Our target is a gamma-glutamylcyclotransferase family protein from Verrucomicrobiaceae, or possibly one domain of it: MKSPQQVLVFVYGTLKRGLENGHYLTGQKFLGEARTQPLYRMASFGGYPGMYPVSESESENGLAIHGEVWSIDETTRARLDLLEDLAVGLYTFDPVKLAPPFDTVEVHAYFYAWPIQNRPDAGDHWPPA

We start from this 79-residue minibinder: RERERERERRRIRREIRRVIRRVMKILLQRREEFKELLEEEDFEENEEFREIFEEFDEIFEEVFTSFQEALRKMGVKYA

The two are predicted to dock like this:
């Protein structure tokens, strides 16, 4: 009998423990708090964030985004893909570069993929302090 | 009565969200096609066409911002 496929996900917004969508991770395995390498930023959309990688021309402006790493099963992954509107490309599910101790394993995150334009910066924590 | 109106409002909200998302996906695809056109030699060297694209690009971004705000006002939360 094959083990169910598991994937590691870094969550940084409403999917974090205690926030609005944290219930999507019920029954999944919390592995710990984590931070990204300083390669990303977050935009605010009022009630939720969108993380995106900085371009090479903006590399010195990247932040280490705070979040959580979870191990999730295929069913949960499918539910999150629906939540994040992957079908229309609003978010994408791609590898994220994390700081130790999660720098030695492959972890994915939901990256905001639509235009950012002049959205307010959300800093390195969601929700903002 | 009140329950029927509430169910109808929820159904209408879902349909409006579906339409907004579909339109935004189409706009993103057309914006990419426009960018590819500007990479062609005839358009790359033509300053008038570059100015037209910049105006179009501003319009695309304004429309995206408006639609994203509409989704937010309807209570959609991500990430």
């Amino acid at each position: 009998m094959k083990s169910p496929q598991q994937v590691l996900v870094f969550v940084y917004g409403t999917l974090k423990r205690g926030l609005e969508n944290g219930h999507y991770l019920t029954g999944q395995k919390f592995l710990g708090e984590a931070r990204t390498q300083p390669l990303y930023r977050m935009a605010s959309f009022g009630g939720y964030p969108g993380m995106y990688p900085v371009s090479e021309s903006e590399s010195e402006n990247g932040l280490a985004i705070h979040g959580e790493v979870w191990s999730i099963d295929e069913t949960t992954r499918a539910r999150l893909d629906l939540l994040e509107d992957l079908a229309v490309g609003l978010y994408t599910f791609d590898p994220v570069k994390l700081a130790p101790p999660f720098d030695t394993v492959e972890v994915h995150a939901y990256f905001y993929a639509w235009p950012i334009q002049n959205r307010p910066d959300a800093g390195d924590h969601w929700p903002p302090a | 009565r009140e329950r029927e109106r509430e169910r109808e409002r929820r159904r209408i909200r879902r349909e409006i969200r579906r339409v907004i998302r579909r339109v935004m996906k189409i706009l993103l695809q057309r914006r990419e096609e426009f960018k590819e056109l500007l990479e062609e030699e005839d358009f790359e060297e033509n300053e008038e066409f570059r100015e037209i694209f910049e105006e179009f690009d501003e319009i695309f971004e304004e429309v995206f911002t408006s639609f994203q705000e509409a989704l937010r006002k309807m209570g959609v939360k991500y990430a």

The site is mostly loops, including the target's Y12 to L15, F45 to Y48 and W114 to R119, with some help from helices and strands. Every structure and outcome we discuss is a computed estimate, and nothing has been measured.

Each candidate adds mutations to the template, our best binder so far. The starting design has no reliable placement on the target, so we can't say what its residues touch.

## Candidate 1

We begin with K25F in the first helix and A79V at the binder's C-terminus. Predicted affinity decreases. Both side chains are more hydrophobic, but the placement stays uncertain, so we can't point to a cause.

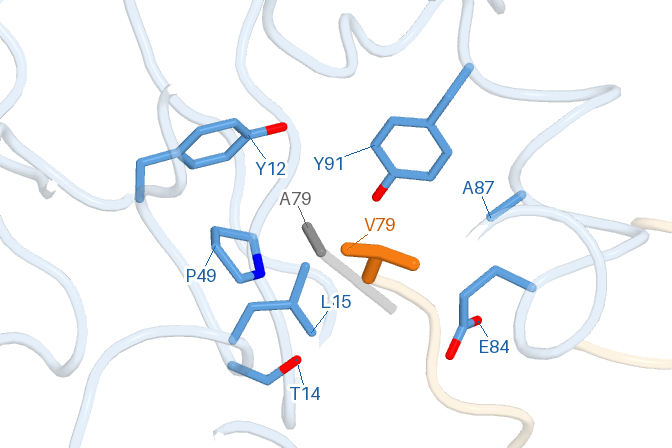
Here is A79V near target Y12, P49 and Y91, with the old side chain gray, the new one orange and target residues blue. The close-ups each come from a single predicted structure, whose polar contacts are dashed; the text goes by what most predictions agree on, which may be fewer bonds.

## Candidate 2

Next, R21Q removes a charge from the first helix, and F64M takes an aromatic ring from the second. This is expected to be a weaker binder, again without a dependable pose to explain why.

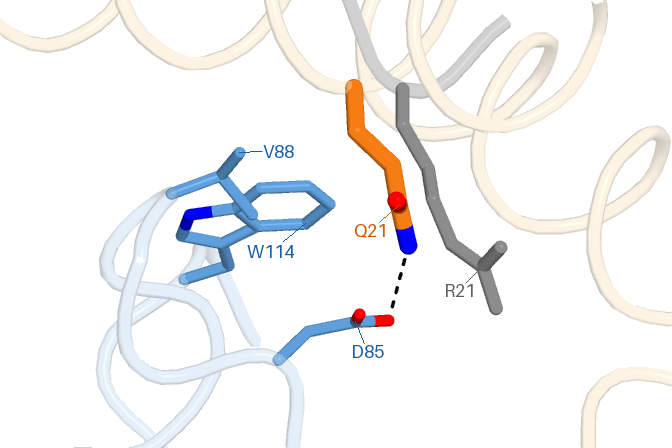
R21Q is shown with target D85, V88 and W114.

## Candidate 3

Now we have K25S and L28P in the first helix, and T65M in the second. The trio is predicted to diminish binding. Proline may disturb the helix, but with the pose unresolved, that is a guess.

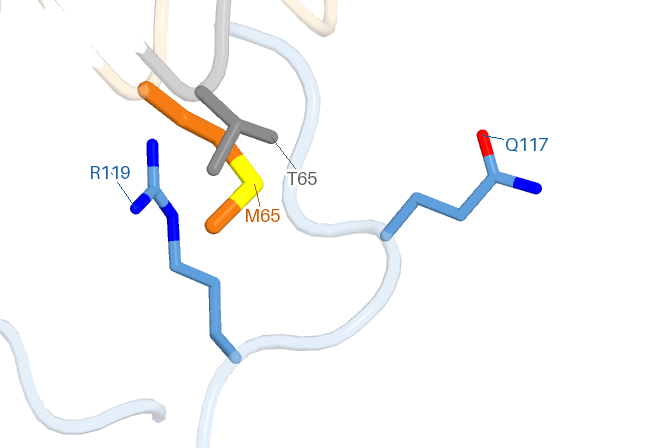
T65M appears beside target Q117 and R119.

## Candidate 4

L28K adds a charge, E61N removes one, and Y78W enlarges a ring in the binder's tail. Together they are predicted to weaken binding, and no trustworthy interface emerges.

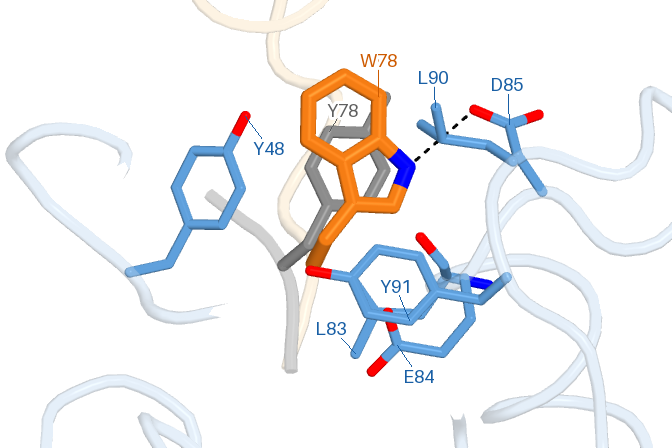
This is Y78W among target Y48, L83, D85 and Y91.

## Candidate 5

Here E69Q neutralizes an acid in the second helix, while A79I adds a branched side chain at the terminus. Predicted affinity decreases, and the binder's position remains in doubt.

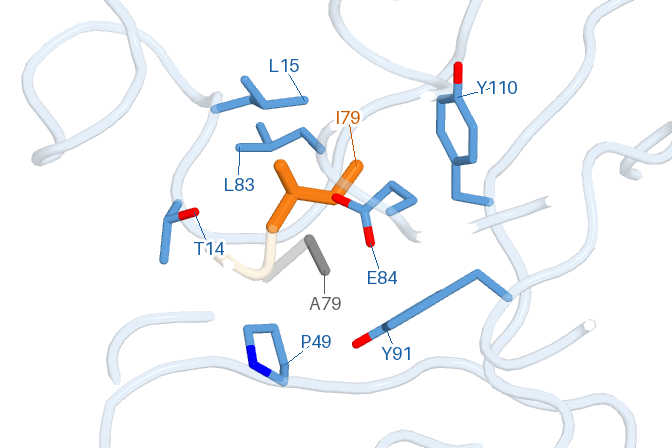
A79I is drawn with target L15, P49 and Y91.

## Candidate 6

R21A shortens a side chain in the first helix, with E62I and Q68R in the second. We expect a weaker binder, though there are still no reliable contacts to interpret.

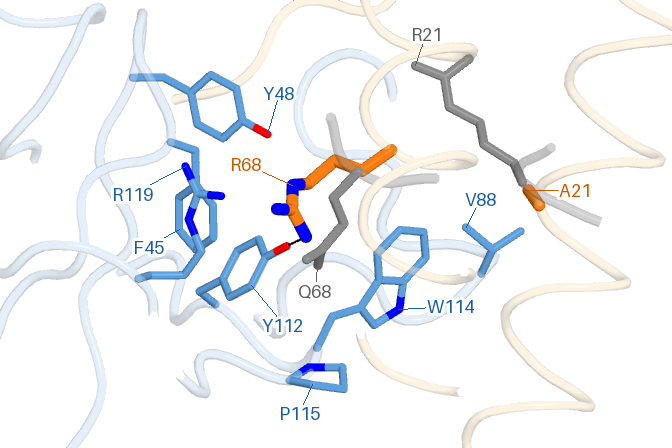
We see Q68R and R21A with target F45, V88, Y112 and W114.

## Candidate 7

E61T puts a small polar residue in the second helix, and A79K puts a long, charged one at the terminus. The pair is predicted to diminish binding, and the pose is still unsettled.

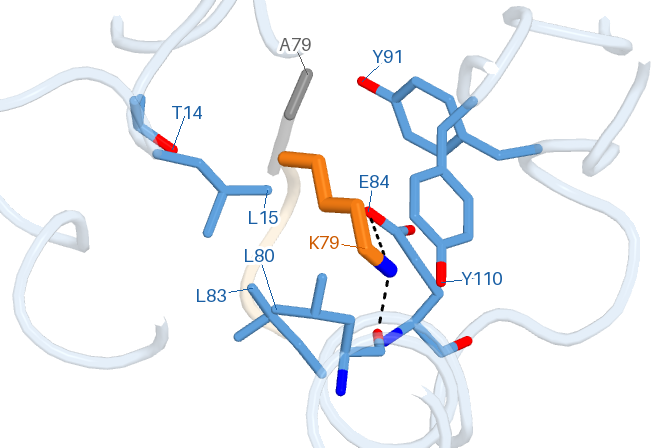
A79K is shown near target L15, E84 and Y91.

## Candidate 8

R21I and E61F swap a charged residue in each helix for a hydrophobic one. Predicted affinity increases greatly, and this becomes the template.

We now have a credible pose. I21 rests against target V88 and W114, while F61 lies against target P115 and Q117. Nonpolar side chains probably suit this surface because they can cover its rings without burying a charge. That fits the earlier candidates with Q or A at 21 and N or T at 61, though we can't divide the credit.

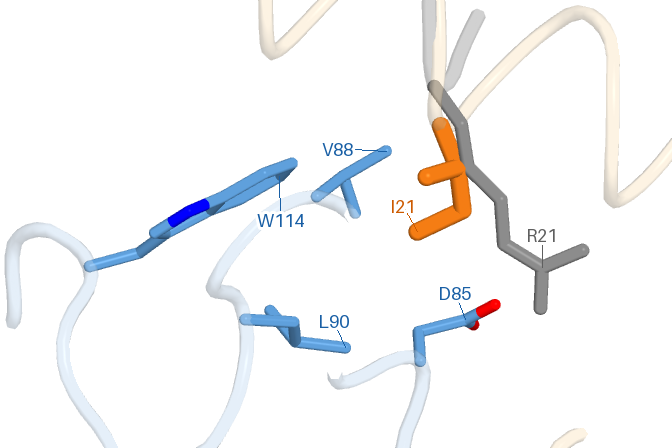
R21I appears with target D85, V88, L90 and W114.

## Candidate 9

Take R31Y, E69D and R72D. The binder's R31 and E69 have no lasting target contact, and R72 only grazes target F45 and G46. This candidate is predicted to strengthen binding, so we carry all three forward.

D69 forms a salt bridge with target R119. D72 sits against target G46 and hydrogen-bonds to the backbone of G47, while Y31 stays out of contact. Elsewhere, the binder's Q68 gains a hydrogen bond to the target's P115 backbone, though I21 leaves target V88 and K77 loses its salt bridge to target E20. The short acids plausibly help by reaching an arginine and an exposed backbone.

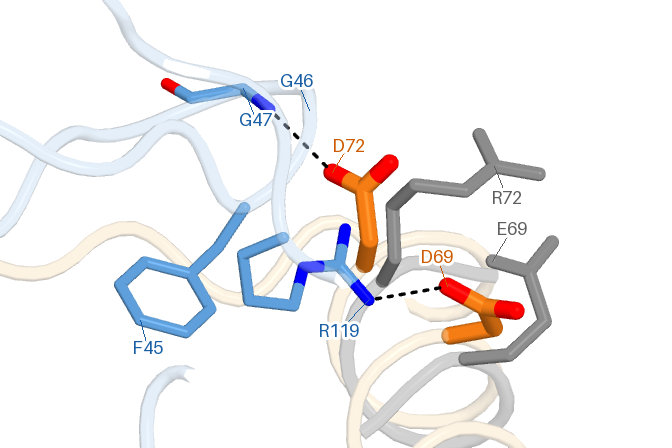
R72D and E69D are drawn with target F45, G46, G47 and R119.

## Candidate 10

E51R and S66I change second-helix residues that have no persistent contact with the target. Predicted affinity is essentially unchanged, and we keep the template. Neither replacement engages the target, which probably explains the indifference.

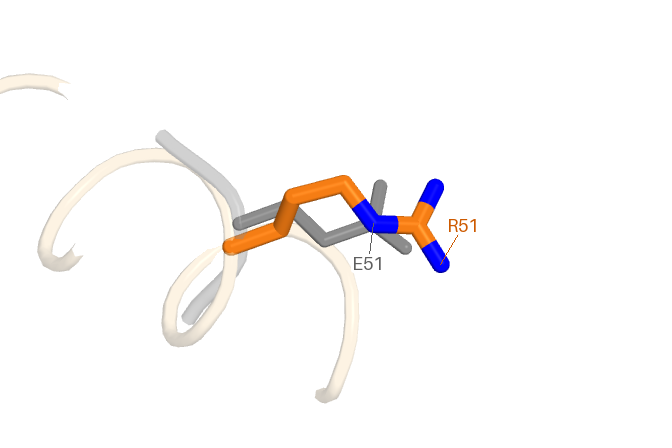
E51R is shown with no target residue close enough to draw.

## Candidate 11

Now consider Q68V, K77V and A79W. Q68 touches target F45 and hydrogen-bonds to Y112 and the P115 backbone. K77 contacts target E20, G47 and N21. A79 nestles among target Y12, P49 and Y91, its backbone hydrogen-bonded to G13, T14, L15 and E84.

This is expected to be a far weaker binder, and the pose becomes unreliable. Tryptophan may be too large for alanine's niche, but valine also cannot make the side-chain hydrogen bonds of Q68.

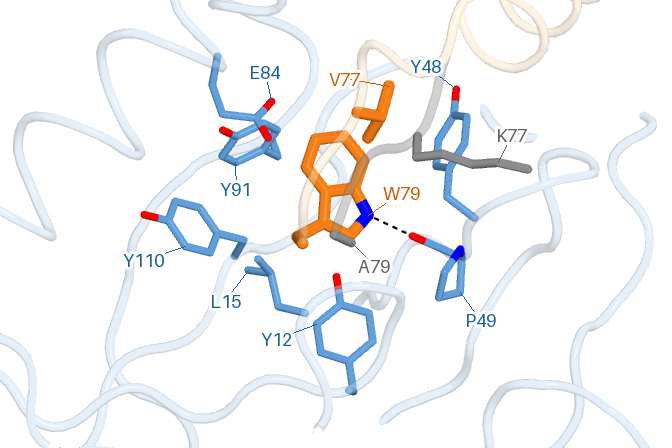
Here are A79W and K77V with target Y12, Y48, P49 and Y91.

## Candidate 12

Next come T65I, L71F and A79N. T65 brushes target Q117 to R119, L71 just reaches target Y48, and A79 occupies the niche we just saw. Predicted affinity decreases sharply, and the binder again has no dependable placement. Crowding at 79 is a suspect, though the other mutations add bulk too.

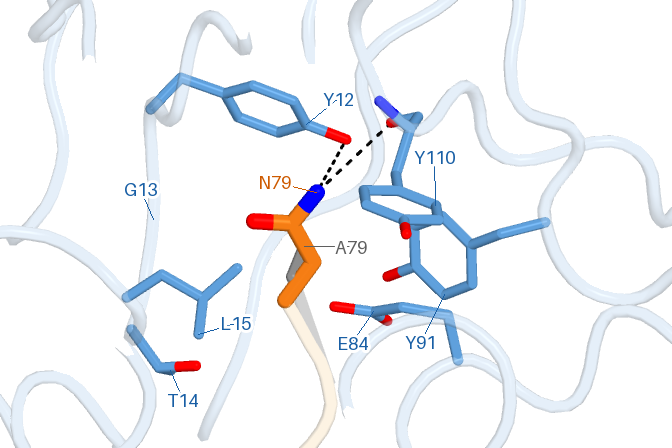
A79N appears among target Y12, G13, T14, L15 and E84.

## Candidate 13

T65S trims the residue skimming target Q117 to R119, and D72E lengthens the acid that meets target G46 and G47. Binding is predicted to stay about the same, so the template stands.

S65 hydrogen-bonds to target R119 through both backbone and side chain, and the binder's F61 gains a backbone hydrogen bond to target N118. E72 keeps target G46 but loses the bond to G47. Gains and losses may cancel.

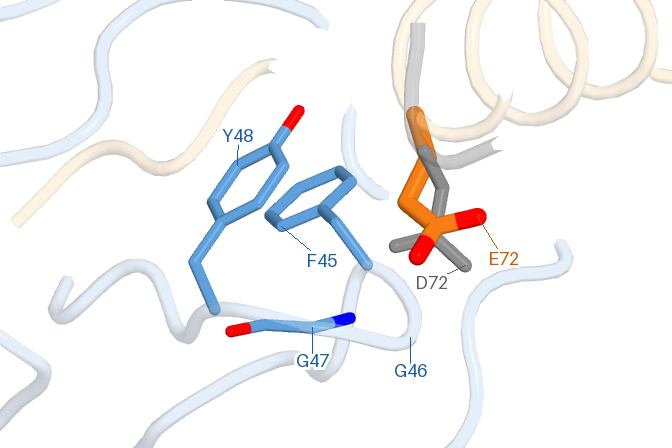
D72E is shown against target F45 through Y48.

## Candidate 14

M24L changes a residue lying against target W114, and F61Y adds a hydroxyl to the ring beside target P115 and Q117. The pair is predicted to weaken binding. Both replacements keep the same partners, so the contacts don't explain the loss.

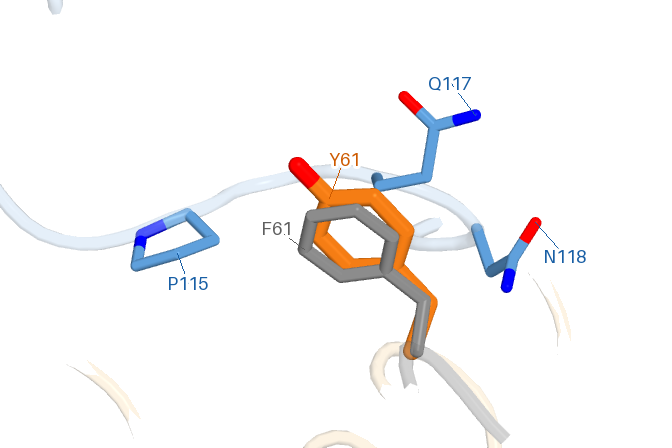
F61Y is drawn with target P115, Q117 and N118.

## Candidate 15

T65S returns, this time with V76A in the tail. T65 lightly touches target Q117 to R119, and V76 target Y48. This combination is predicted to boost binding and becomes the template.

S65 again hydrogen-bonds to target R119, and F61 to target N118, now with D72 still bonded to the target's G47 backbone. A76 still only grazes target Y48, and the binder's R17 loses its links to target L83 and D85. The added hydrogen bonds may drive the gain, but serine is never tried alone.

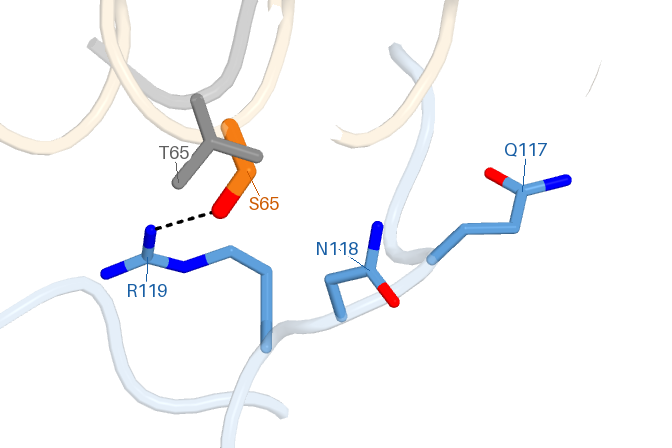
We see T65S beside target Q117, N118 and R119.

## Candidate 16

Here we make F64L, A76Q and K77R. F64 covers target W114 and P115, and A76 skims target Y48. K77 has its salt bridge to target E20 back, plus a backbone hydrogen bond to N21. We expect a much weaker binder.

L64 keeps target P115 but loses W114. R77 preserves the lysine's bonds and also meets target G47 and Y48, while Q76 brushes Y48 and L83. Losing the aromatic contact is a likely cause, though the bulkier tail may contribute.

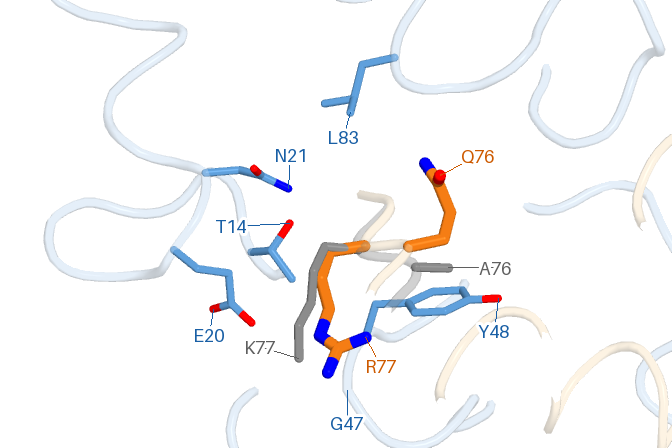
K77R and A76Q appear with target E20, N21, Y48 and L83.

## Candidate 17

Now for K25H, D69N and A79L. K25 lies along target V88 and W114 and hydrogen-bonds to the V88 backbone. D69 pairs with target R119, and A79 fills its niche. These mutations are predicted to diminish binding greatly.

H25 loses the hydrogen bond, and N69 trades the salt bridge for a hydrogen bond. L79 leaves target Y12, P49 and Y91 for neighbors including L80 and L83, giving up backbone bonds to G13 and L15. Leucine seems too large to sit as alanine does, but all three losses could matter.

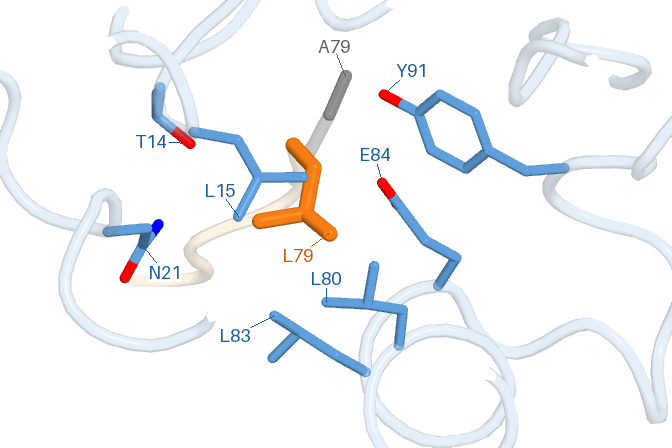
A79L is shown with target T14, L15, L80, L83 and Y91.

## What the target wants

Our best design is candidate 15, expected to be a far stronger binder than the start, with a confidently modelled interface. It carries R21I, R31Y, E61F, T65S, E69D, R72D and V76A: RERERERERRRIRREIRRVIIRVMKILLQRYEEFKELLEEEDFEENEEFREIFEEFDEIFFEVFSSFQDALDKMGAKYA

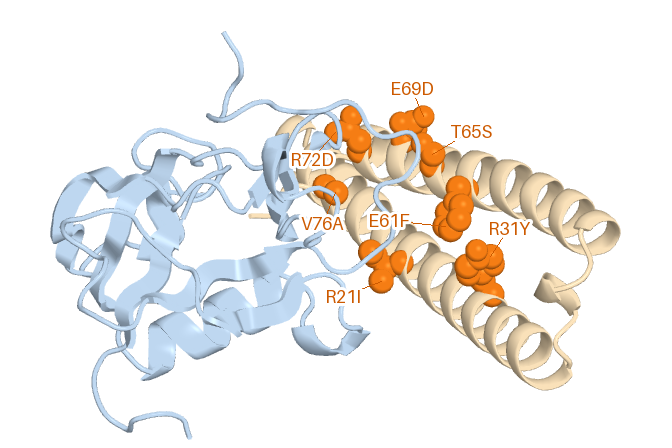
The whole final complex has the target pale blue, the binder pale orange and the side chains changed from the start as orange spheres.

The predictions favor a hydrophobic cover for target W114 and P115, built from the binder's I21, M24, L28, F61 and F64, with K25 alongside reaching the target's V88 backbone. Next to that, they favor precise polar partners: S65 and a negative D69 for target R119, Q68 for target Y112 and the P115 backbone, and a short acid at 72 for the target's G47 backbone.

In the tail, they favor a positive K77 for target E20, and an aromatic Y78 that sits among target Y48, L83, L90 and Y91 and hydrogen-bonds to D85. A small terminal A79 lets the backbone bond to target G13 through L15.

Above all, the predictions argue against enlarging residue 79, since every candidate that does so fares worse. They also discourage charges at 21 and 61, losing the ring at 64, and removing the polar bonds at 25, 68 and 69. Because mutations always come in groups here, each of these preferences remains an inference.